User: What surface of the target does this minibinder cover?

Model: The target is a CHAP domain-containing protein from a Chloroflexota bacterium, possibly one domain of a longer chain. The binder covers a helical stretch with exposed aliphatic side chains and neighbouring loops rich in aromatic rings. All structures and binding effects here are computed, and none has been checked by experiment.

User: Here is the target: MIALVAERDIAFQAIDGPQRRLAKEIAELDQPIIPPTTGLLGNAGCGNHFAFGQCTYYVATRRCVPWFGNAHEWLSRAAAYGFPTGRAPRVGAIAVWRPGQAGASPAGHVGLVEAVGPGDGLPSGTFKVSEMNWGGWDRVDYRIVDDEAVMGFVYARD

And the starting binder, our first template: MSELERIALELARGVRRAGSDREEMRWNRRLFEAAADLSDDDLRRLALIFAIAMAPRGATLEDVRDYAAQVLDGFRQFTARRRARQ

The two are predicted to dock like this:
């Protein structure tokens, strides 16, 4: 806790002097914003501090996402938080794209696996994703995605 | 503390403390409304202060700057959508 607060204060000092004062006051805000997670699916008690209208925000409304960072970092960040990851889609998993992969933005992309093929119009080797900021900012869209067109998946932690 | 800083902190507290999706959406609407008529420099400052206030403990400077860029992108897209509807 003390070391993490000090790191945050040091990072904020690099912005400018008035913001160093603000960073100290921000550090005194209610603790913690995001409670420790037990790997639950859904957003119960985990909060959402991602930018409104972005893909990361949407996923955080549906899954507990205790880490921070751009979408492309989510596999490594999730693993650091003890979440299992893998290459196969699972219903409820977070699909993660590299920057520019299959049309993803420079920040990467994330979405939620809603269904896994084959079945219900889904070919074998594909999954259905729900996502935000793919078809437009703050817009929820659904796509069928090739399993191999993503970087990987973040699963629930238990 | 400037008026913009005060507003940004109030909005971040509102979002962080929201007890429902509906309440969180109301605070986010207020944030985007506060941004609607700001100069580009003030948009950048609002996005940065909000991002600092929203950042979890242990976030690096790079993480905060990346988040601020995402917030700023949202402000710009929201403003563009409003103008297209007018």
């Amino acid at each position: 806790m003390i070391a993490l607060v000090a790191e945050r204060d040091i990072a904020f000092q690099a912005i400018d002097g008035p913001q160093r004062r603000l960073a100290k006051e921000i550090a005194e805000l209610d603790q913690p914003i995001i409670p420790p997670t037990t790997g639950l699916l859904g957003n119960a008690g985990c909060g959402n501090h991602f930018a409104f209208g972005q893909c990361t925000y949407y996923v955080a409304t549906r899954r507990c996402v205790p880490w921070f960072g751009n979408a492309h970092e989510w596999l490594s960040r999730a693993a650091a938080y003890g979440f299992p990851t893998g290459r196969a889609p699972r219903v409820g998993a977070i699909a993660v794209w590299r920057p520019g992969q299959a049309g993803a933005s420079p920040a990467g992309h994330v979405g939620l696996v809603e269904a896994v093929g084959p079945g219900d119009g889904l070919p074998s080797g594909t999954f259905k994703v729900s996502e935000m900021n793919w078809g437009g900012w703050d817009r929820v869209d659904y796509r069928i995605v090739d399993d191999e067109a993503v970087m990987g998946f973040v699963y629930a932690r238990d | 503390m400037s008026e913009l800083e005060r507003i940004a902190l109030e909005l971040a507290r509102g979002v962080r403390r929201a007890g429902s999706d509906r309440e969180e959406m109301r605070w986010n609407r207020r944030l985007f409304e506060a941004a609607a008529d700001l100069s580009d420099d003030d948009l950048r400052r609002l996005a940065l202060i909000f991002a600092i206030a929203m950042a979890p403990r242990g976030a690096t400077l790079e993480d905060v700057r990346d988040y601020a860029a995402q917030v700023l992108d949202g402000f710009r897209q929201f403003t563009a959508r409003r103008r297209a509807r007018q």

The first trial puts phenylalanine in place of Leu61, leucine in place of Asp63 and methionine in place of Gln77. What happens?

Model: In the binder's fourth helix, Leu61 has no lasting contact, Asp63 meets the target's Phe68 and Arg77, and Gln77 rests on its Trp137. The result is a predicted loss. Phe61 reaches the target's Ala11 and both ring contacts survive, but the binder shifts, and leucine cannot keep the salt bridge to Arg77, a likely cost.

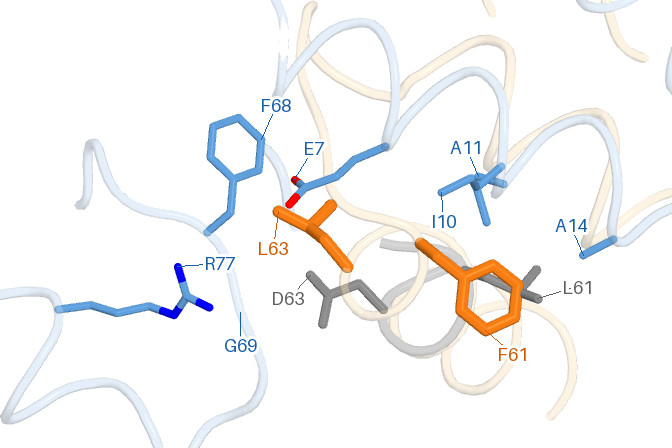
Phenylalanine in place of Leu61 and leucine in place of Asp63 near the target's Ala11, Phe68 and Arg77, with old side chains gray, new ones orange and target residues blue. Throughout, dashed lines are the polar contacts of just the one model drawn; the text goes by what most predictions agree on, which may be fewer bonds.

User: What about phenylalanine in place of Gln70 and methionine in place of Arg81?

Model: Gln70 hydrogen-bonds through backbone with the target's Gln54, and Arg81 bonds to the backbone of its Trp137. The variant ranks far worse, with no reliable placement on the target. Losing polar side chains at both anchors may be responsible.

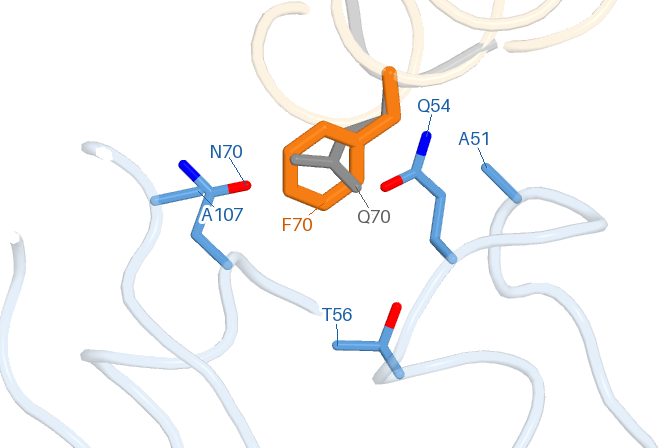
Phenylalanine in place of Gln70, overlaid on the template's pose near the target's Gln54 and Asn70.

User: And glutamate in place of Asp73, with glutamine in place of Gly74?

Model: Asp73 hydrogen-bonds to the target's Gln54, while Gly74 grazes that residue and Trp137. The modelled interaction gets much weaker, and the docking becomes uncertain. Both replacements are larger, so crowding is plausible.

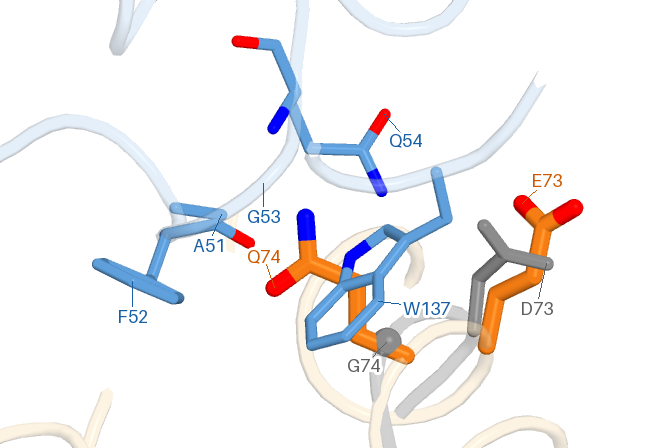
Glutamate in place of Asp73 and glutamine in place of Gly74, overlaid on the template's pose by the target's Gln54 and Trp137.

User: Next come phenylalanine in place of Leu9, serine in place of Ala53 and methionine in place of Gln77.

Model: Leu9, in the first helix, lies against the target's Leu22 and Ile26. Ala53, in the third, shares Ile26, and Gln77 meets Trp137. A large loss is predicted. The binder moves, Phe9 keeps only Ile26, Ser53 merely brushes Ala27, and Met77 stays on Trp137. The hydrophobic fit along the target's helix probably suffers.

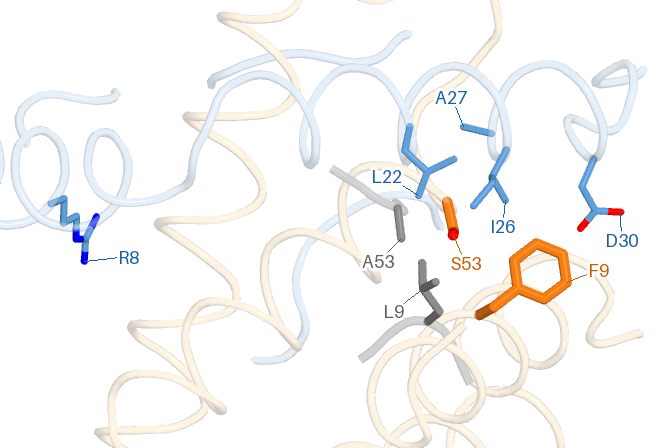
Phenylalanine in place of Leu9 and serine in place of Ala53, near the target's Leu22, Ile26 and Ala27.

User: Suppose serine in place of Ala53 comes with methionine in place of Arg16 and tryptophan in place of Arg57?

Model: These touch the target's Ile26, Leu29 and Gln31 respectively, the last through a hydrogen bond. The combination is expected to reduce affinity. In a shifted pose, Ser53 hardly reaches Ile26, Met16 meets the target's Ile34 and Trp57 its Pro32. The new packing apparently fails to repay what is lost.

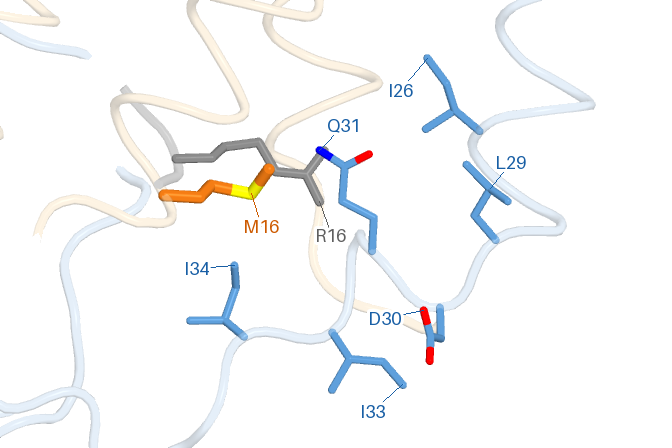
Methionine in place of Arg16, near the target's Leu29 and Ile34.

User: How about isoleucine in place of Phe32, tyrosine in place of Ile52 and tryptophan in place of Gln77?

Model: Phe32, in the second helix, nestles against the target's Phe52 and Trp137. Ile52 contacts its Arg8 and Ile26, and Gln77 its Trp137. This set is predicted to be very harmful, leaving no trustworthy pose. Removing one ring and adding two could disrupt the fit in several places.

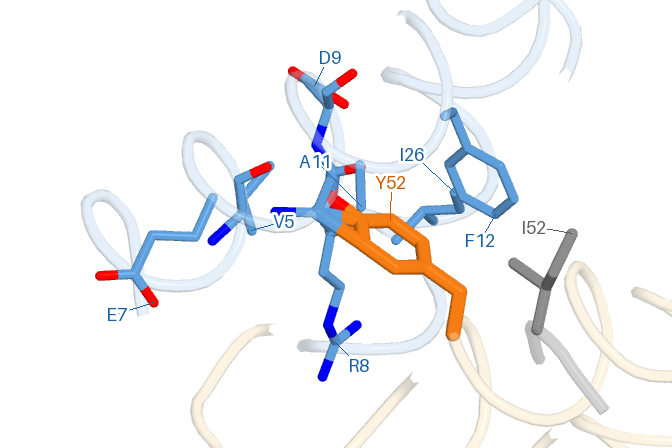
Tyrosine in place of Ile52, near the target's Arg8, Phe12 and Ile26.

User: What do arginine in place of Met25 and valine in place of Ala55 do?

Model: Met25 only skims the target's Phe52, and Ala55, in a loop, skims its Arg8 and Phe68. The pair gives a predicted gain and becomes the template. Arg25 lies on Phe52 and forms a salt bridge with the target's Asp138, while Val55 has no persistent partner. Arginine's long chain and charged tip seem suited to a ring beside an acid, though neither mutation is tried alone.

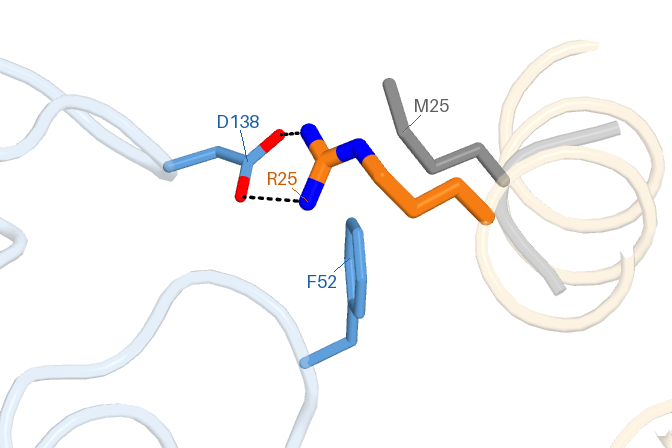
Arginine in place of Met25, beside the target's Phe52 and Asp138.

User: On that template, what about histidine in place of Ala12 and leucine in place of Gly74?

Model: Ala12 grazes the target's Leu29, and Gly74 its Gln54 and Trp137. The variant ranks much worse and cannot be placed with confidence. Polar and nonpolar replacements of Gly74 now both accompany large losses, suggesting little room there.

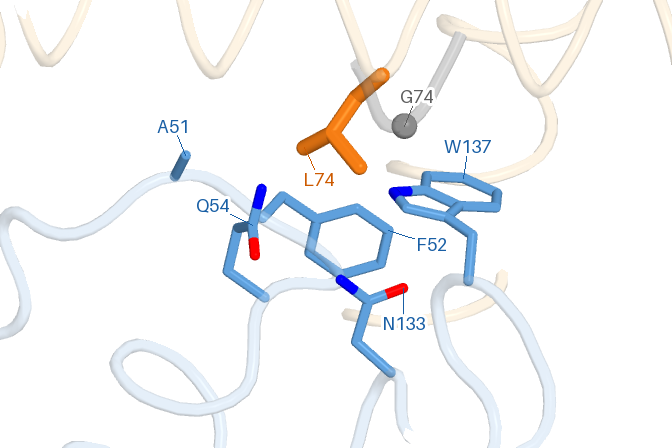
Leucine in place of Gly74, near the target's Gln54 and Trp137.

User: Then tryptophan in place of Ser20, methionine in place of Pro56 and histidine in place of Arg65?

Model: Ser20 has no regular partner, Pro56 sits on the target's Phe68, and Arg65 lies along its Arg8, Phe12 and Ile15, bonding to the Phe12 backbone. The modelled interaction weakens. As the binder shifts, Trp20 finds the target's Tyr58, Thr61 and Met132, and Met56 its Lys24 and Ala27, but His65 loses touch. The abandoned contacts may matter more than the new ones.

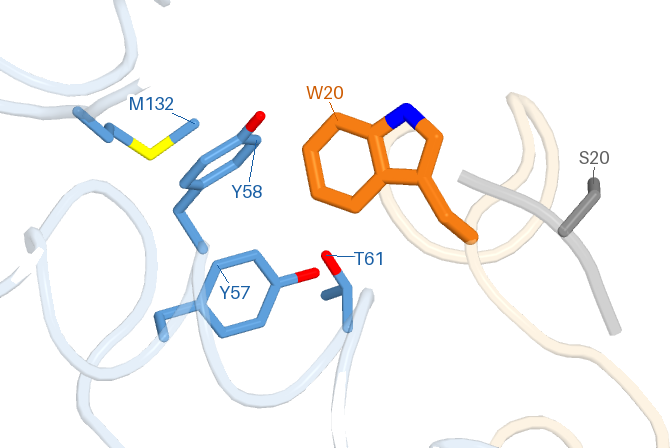
Tryptophan in place of Ser20 near the target's Tyr58, Thr61 and Met132, with the old binder overlaid on the new pose.

User: What follows from histidine in place of Arg16, methionine in place of Arg44 and serine in place of Asp66?

Model: In this template they form salt bridges with the target's Asp30, Glu7 and Arg8 respectively. The change is predicted to be harmful. The pose moves, with His16 brushing the target's Ile34 and Pro35, Met44 resting on Glu7 and Ser66 hydrogen-bonding to Asn70. Giving up those charge pairs together is a likely cause.

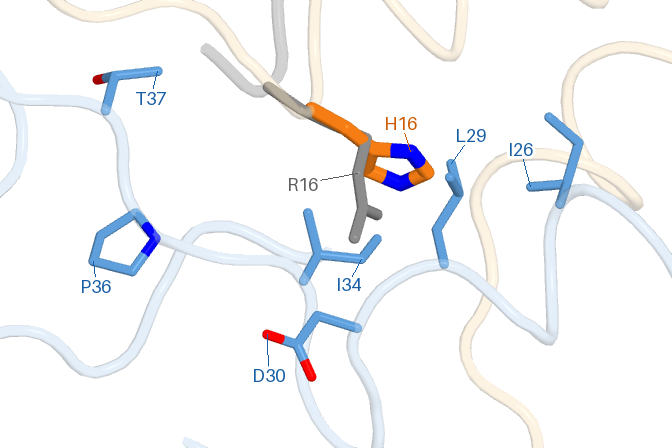
Histidine in place of Arg16, near the target's Leu29, Asp30 and Ile34.

User: And valine in place of Glu5, phenylalanine in place of Leu48 and lysine in place of Tyr67?

Model: Glu5 pairs with the target's Arg21 and touches Leu22, Leu48 meets its Phe12 and Ile15, and Tyr67 covers its His49, Phe50 and Ala51. Affinity is expected to fall sharply. Val5 moves to the target's Ile15 and Gln19, Phe48 scarcely reaches Ala11, and Lys67 bonds to the backbone of His49 and Phe50. Those bonds may be poor substitutes for a broad ring and the other lost contacts.

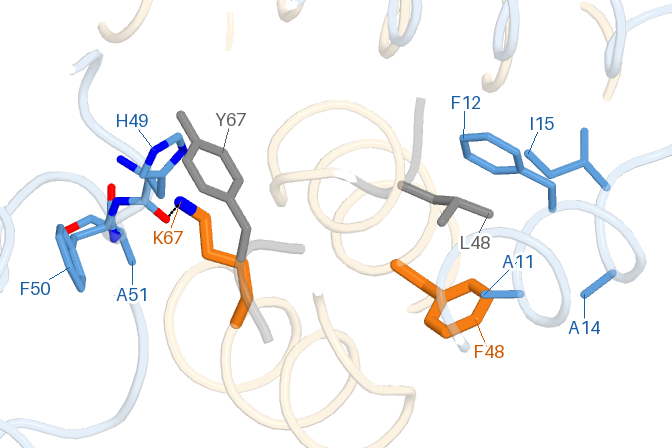
Lysine in place of Tyr67 and phenylalanine in place of Leu48, near the target's His49, Phe50, Phe12 and Ile15.

User: What of aspartate in place of Ala18 and alanine in place of Phe32?

Model: Ala18 makes no stable contact, whereas Phe32 joins the target's Phe52 and Trp137. This ranks worse. Asp18 also finds no partner, Ala32 only grazes Trp137, and the binder shifts. The missing ring is the likelier cause, consistent with the earlier isoleucine variant.

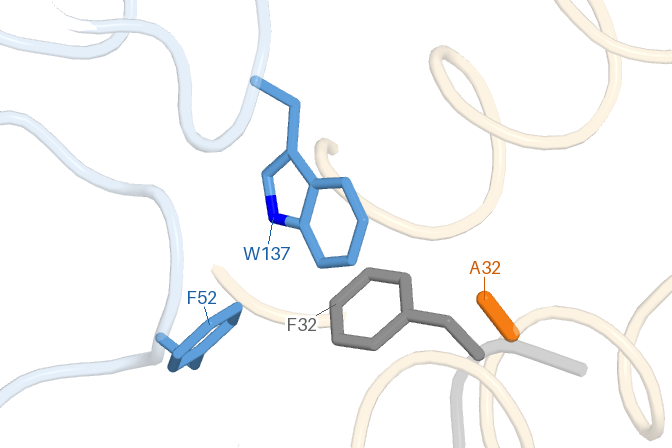
Alanine in place of Phe32, beside the target's Phe52 and Trp137.

User: Now histidine in place of Asn28, leucine in place of Ile52 and asparagine in place of Asp66?

Model: Asn28 touches the target's Phe52, and Ile52 its Ile15, Pro18, Gln19 and Ile26. Asp66 meets its Asn70 and pairs with Arg8, but sits near its Glu73. The trio is expected to enhance affinity and is carried forward as the template. In an adjusted pose, His28 lies on Phe52, Leu52 makes a backbone hydrogen bond with Arg8, and Asn66 keeps Asn70. Ring packing or relief of repulsion may help, although serine also removed that charge in a losing variant, so the credit stays shared.

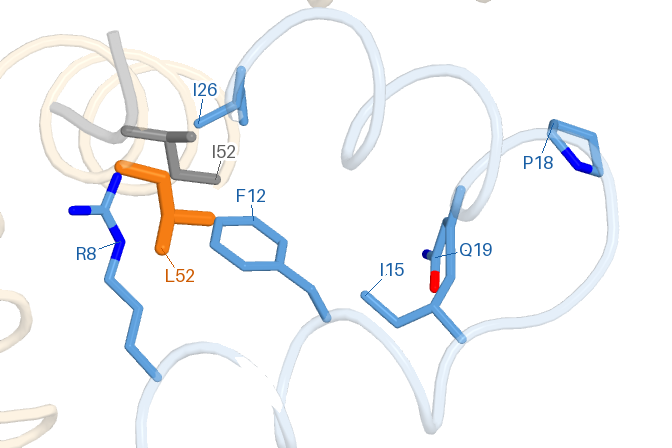
Leucine in place of Ile52, near the target's Arg8, Ile15 and Ile26.

User: What about threonine in place of Ser2 and glutamate in place of Asp40?

Model: Neither original residue holds on to the target. The pair is predicted to be harmless but no improvement, so the template stays. Although the pose moves, both replacements also lack partners, which probably explains the indifference.

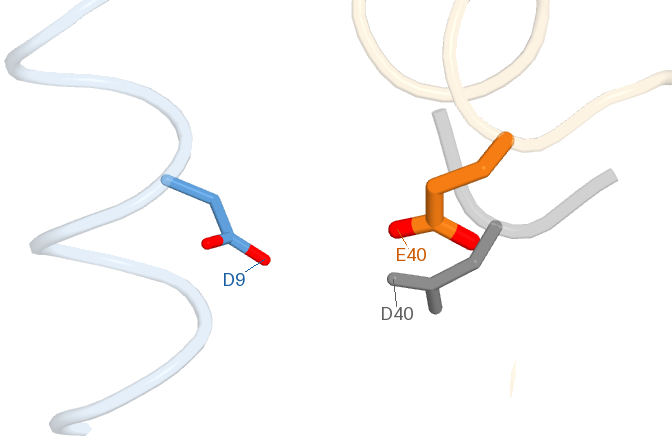
Glutamate in place of Asp40, with the target's Asp9.

User: And methionine in place of Glu5, with tyrosine in place of Arg25?

Model: Glu5 rests on the target's Leu22, and Arg25 engages its Phe52 and Asp138. The modelled interaction becomes far weaker. Met5 meets the target's Phe12 instead, while Tyr25 keeps Phe52 without the salt bridge. Either could matter, since the valine variant at position 5 also lost heavily.

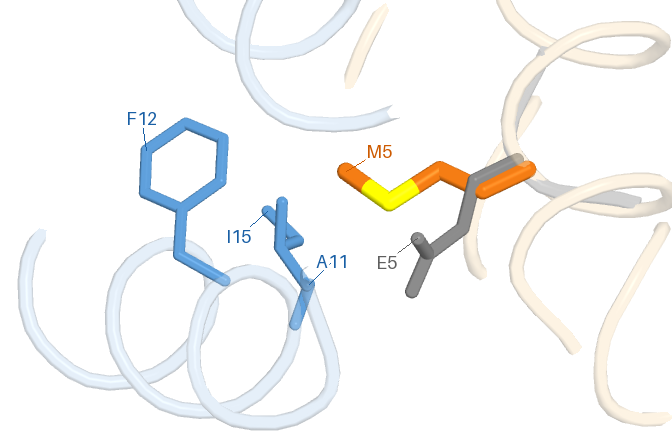
Methionine in place of Glu5 near the target's Phe12 and Ile15, with the old binder overlaid on the new pose.

User: How do asparagine in place of Arg16 and phenylalanine in place of Ala59 fare?

Model: Arg16 bonds to the backbone of the target's Leu29, and Ala59 touches its Phe68. They bring a predicted loss. Asn16 just skims the target's Ile34 to Pro36, and Phe59 keeps Phe68 while the binder's Pro56 loses it. Position 16 may need arginine's reach and polar tip together.

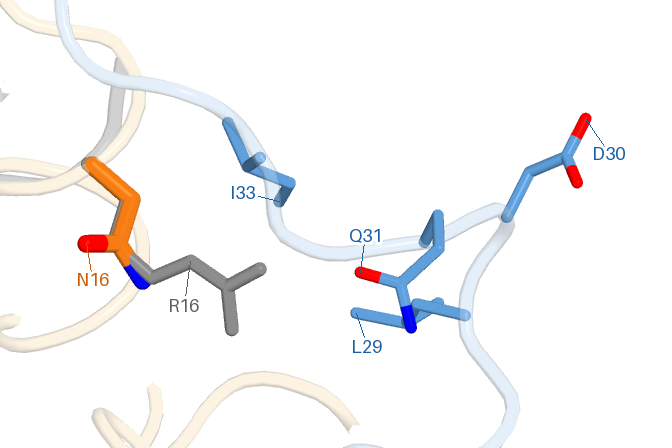
Asparagine in place of Arg16, near the target's Leu29 and Asp30.

User: And valine in place of Arg25, with glycine in place of Ala53?

Model: Arg25 spans the target's Phe52 and Asp138, while Ala53 brushes its Ile26 and Leu29. The variant ranks worse. The binder shifts, Gly53 grazes only Ile26, and Val25 retains Phe52 but not Asp138. That again suggests the charge matters, though glycine may also loosen the helix.

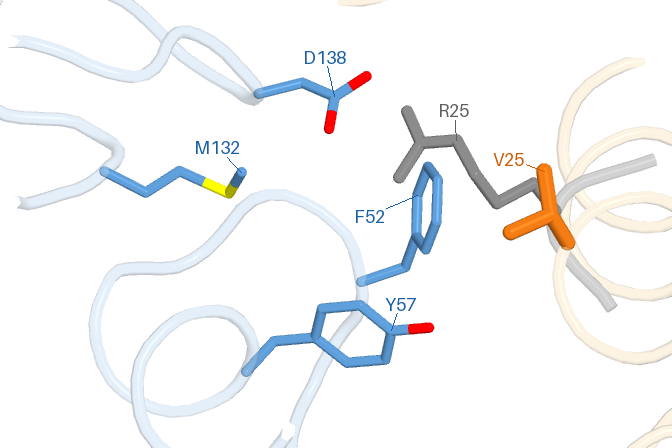
Valine in place of Arg25, near the target's Phe52 and Asp138.

User: Which design comes out best overall?

Model: The one carrying Arg25, His28, Leu52, Val55 and Asn66, which ranks better than the start and has a confidently predicted interface: MSELERIALELARGVRRAGSDREERRWHRRLFEAAADLSDDDLRRLALIFALAMVPRGATLEDVRNYAAQVLDGFRQFTARRRARQ

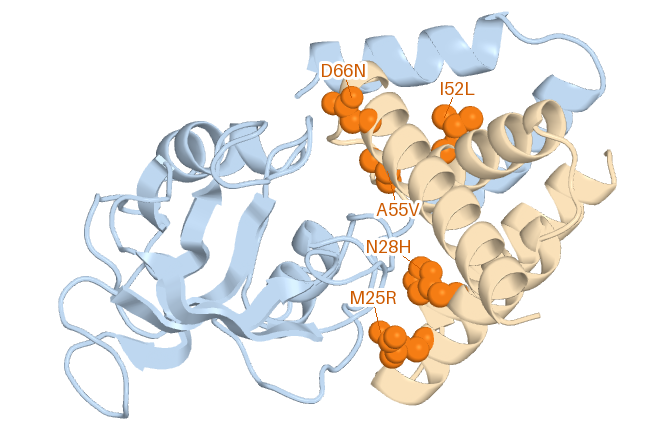
The final complex, with the target pale blue, the binder pale orange and side chains that differ from the start as orange spheres.

User: So what does this target want from a binder?

Model: Mutations came in groups, so single preferences are inferences. The predictions favor aromatic binder residues against the target's loops: Phe32 on Phe52 and Trp137, Phe78 on Trp137, and Tyr67 on His49 to Ala51. Charged partners flank them, with the binder's Arg25 reaching the target's Asp138 and its Asp63 reaching Arg77. The binder's polar Gln70, Asp73, Gln77 and Arg81 supply hydrogen bonds around the target's Gln54, Asn133 and Trp137.

Along the target's helix from Leu22 to Leu29, the predictions favor the binder's aliphatic Leu9 and Ile49 and small Ala53, bordered by Glu5 and Arg16. They disfavor bulk at binder position 74, a ring at 52, loss of the ring at 32 or 67, and trading salt bridges or hydrogen bonds for extra hydrophobic surface.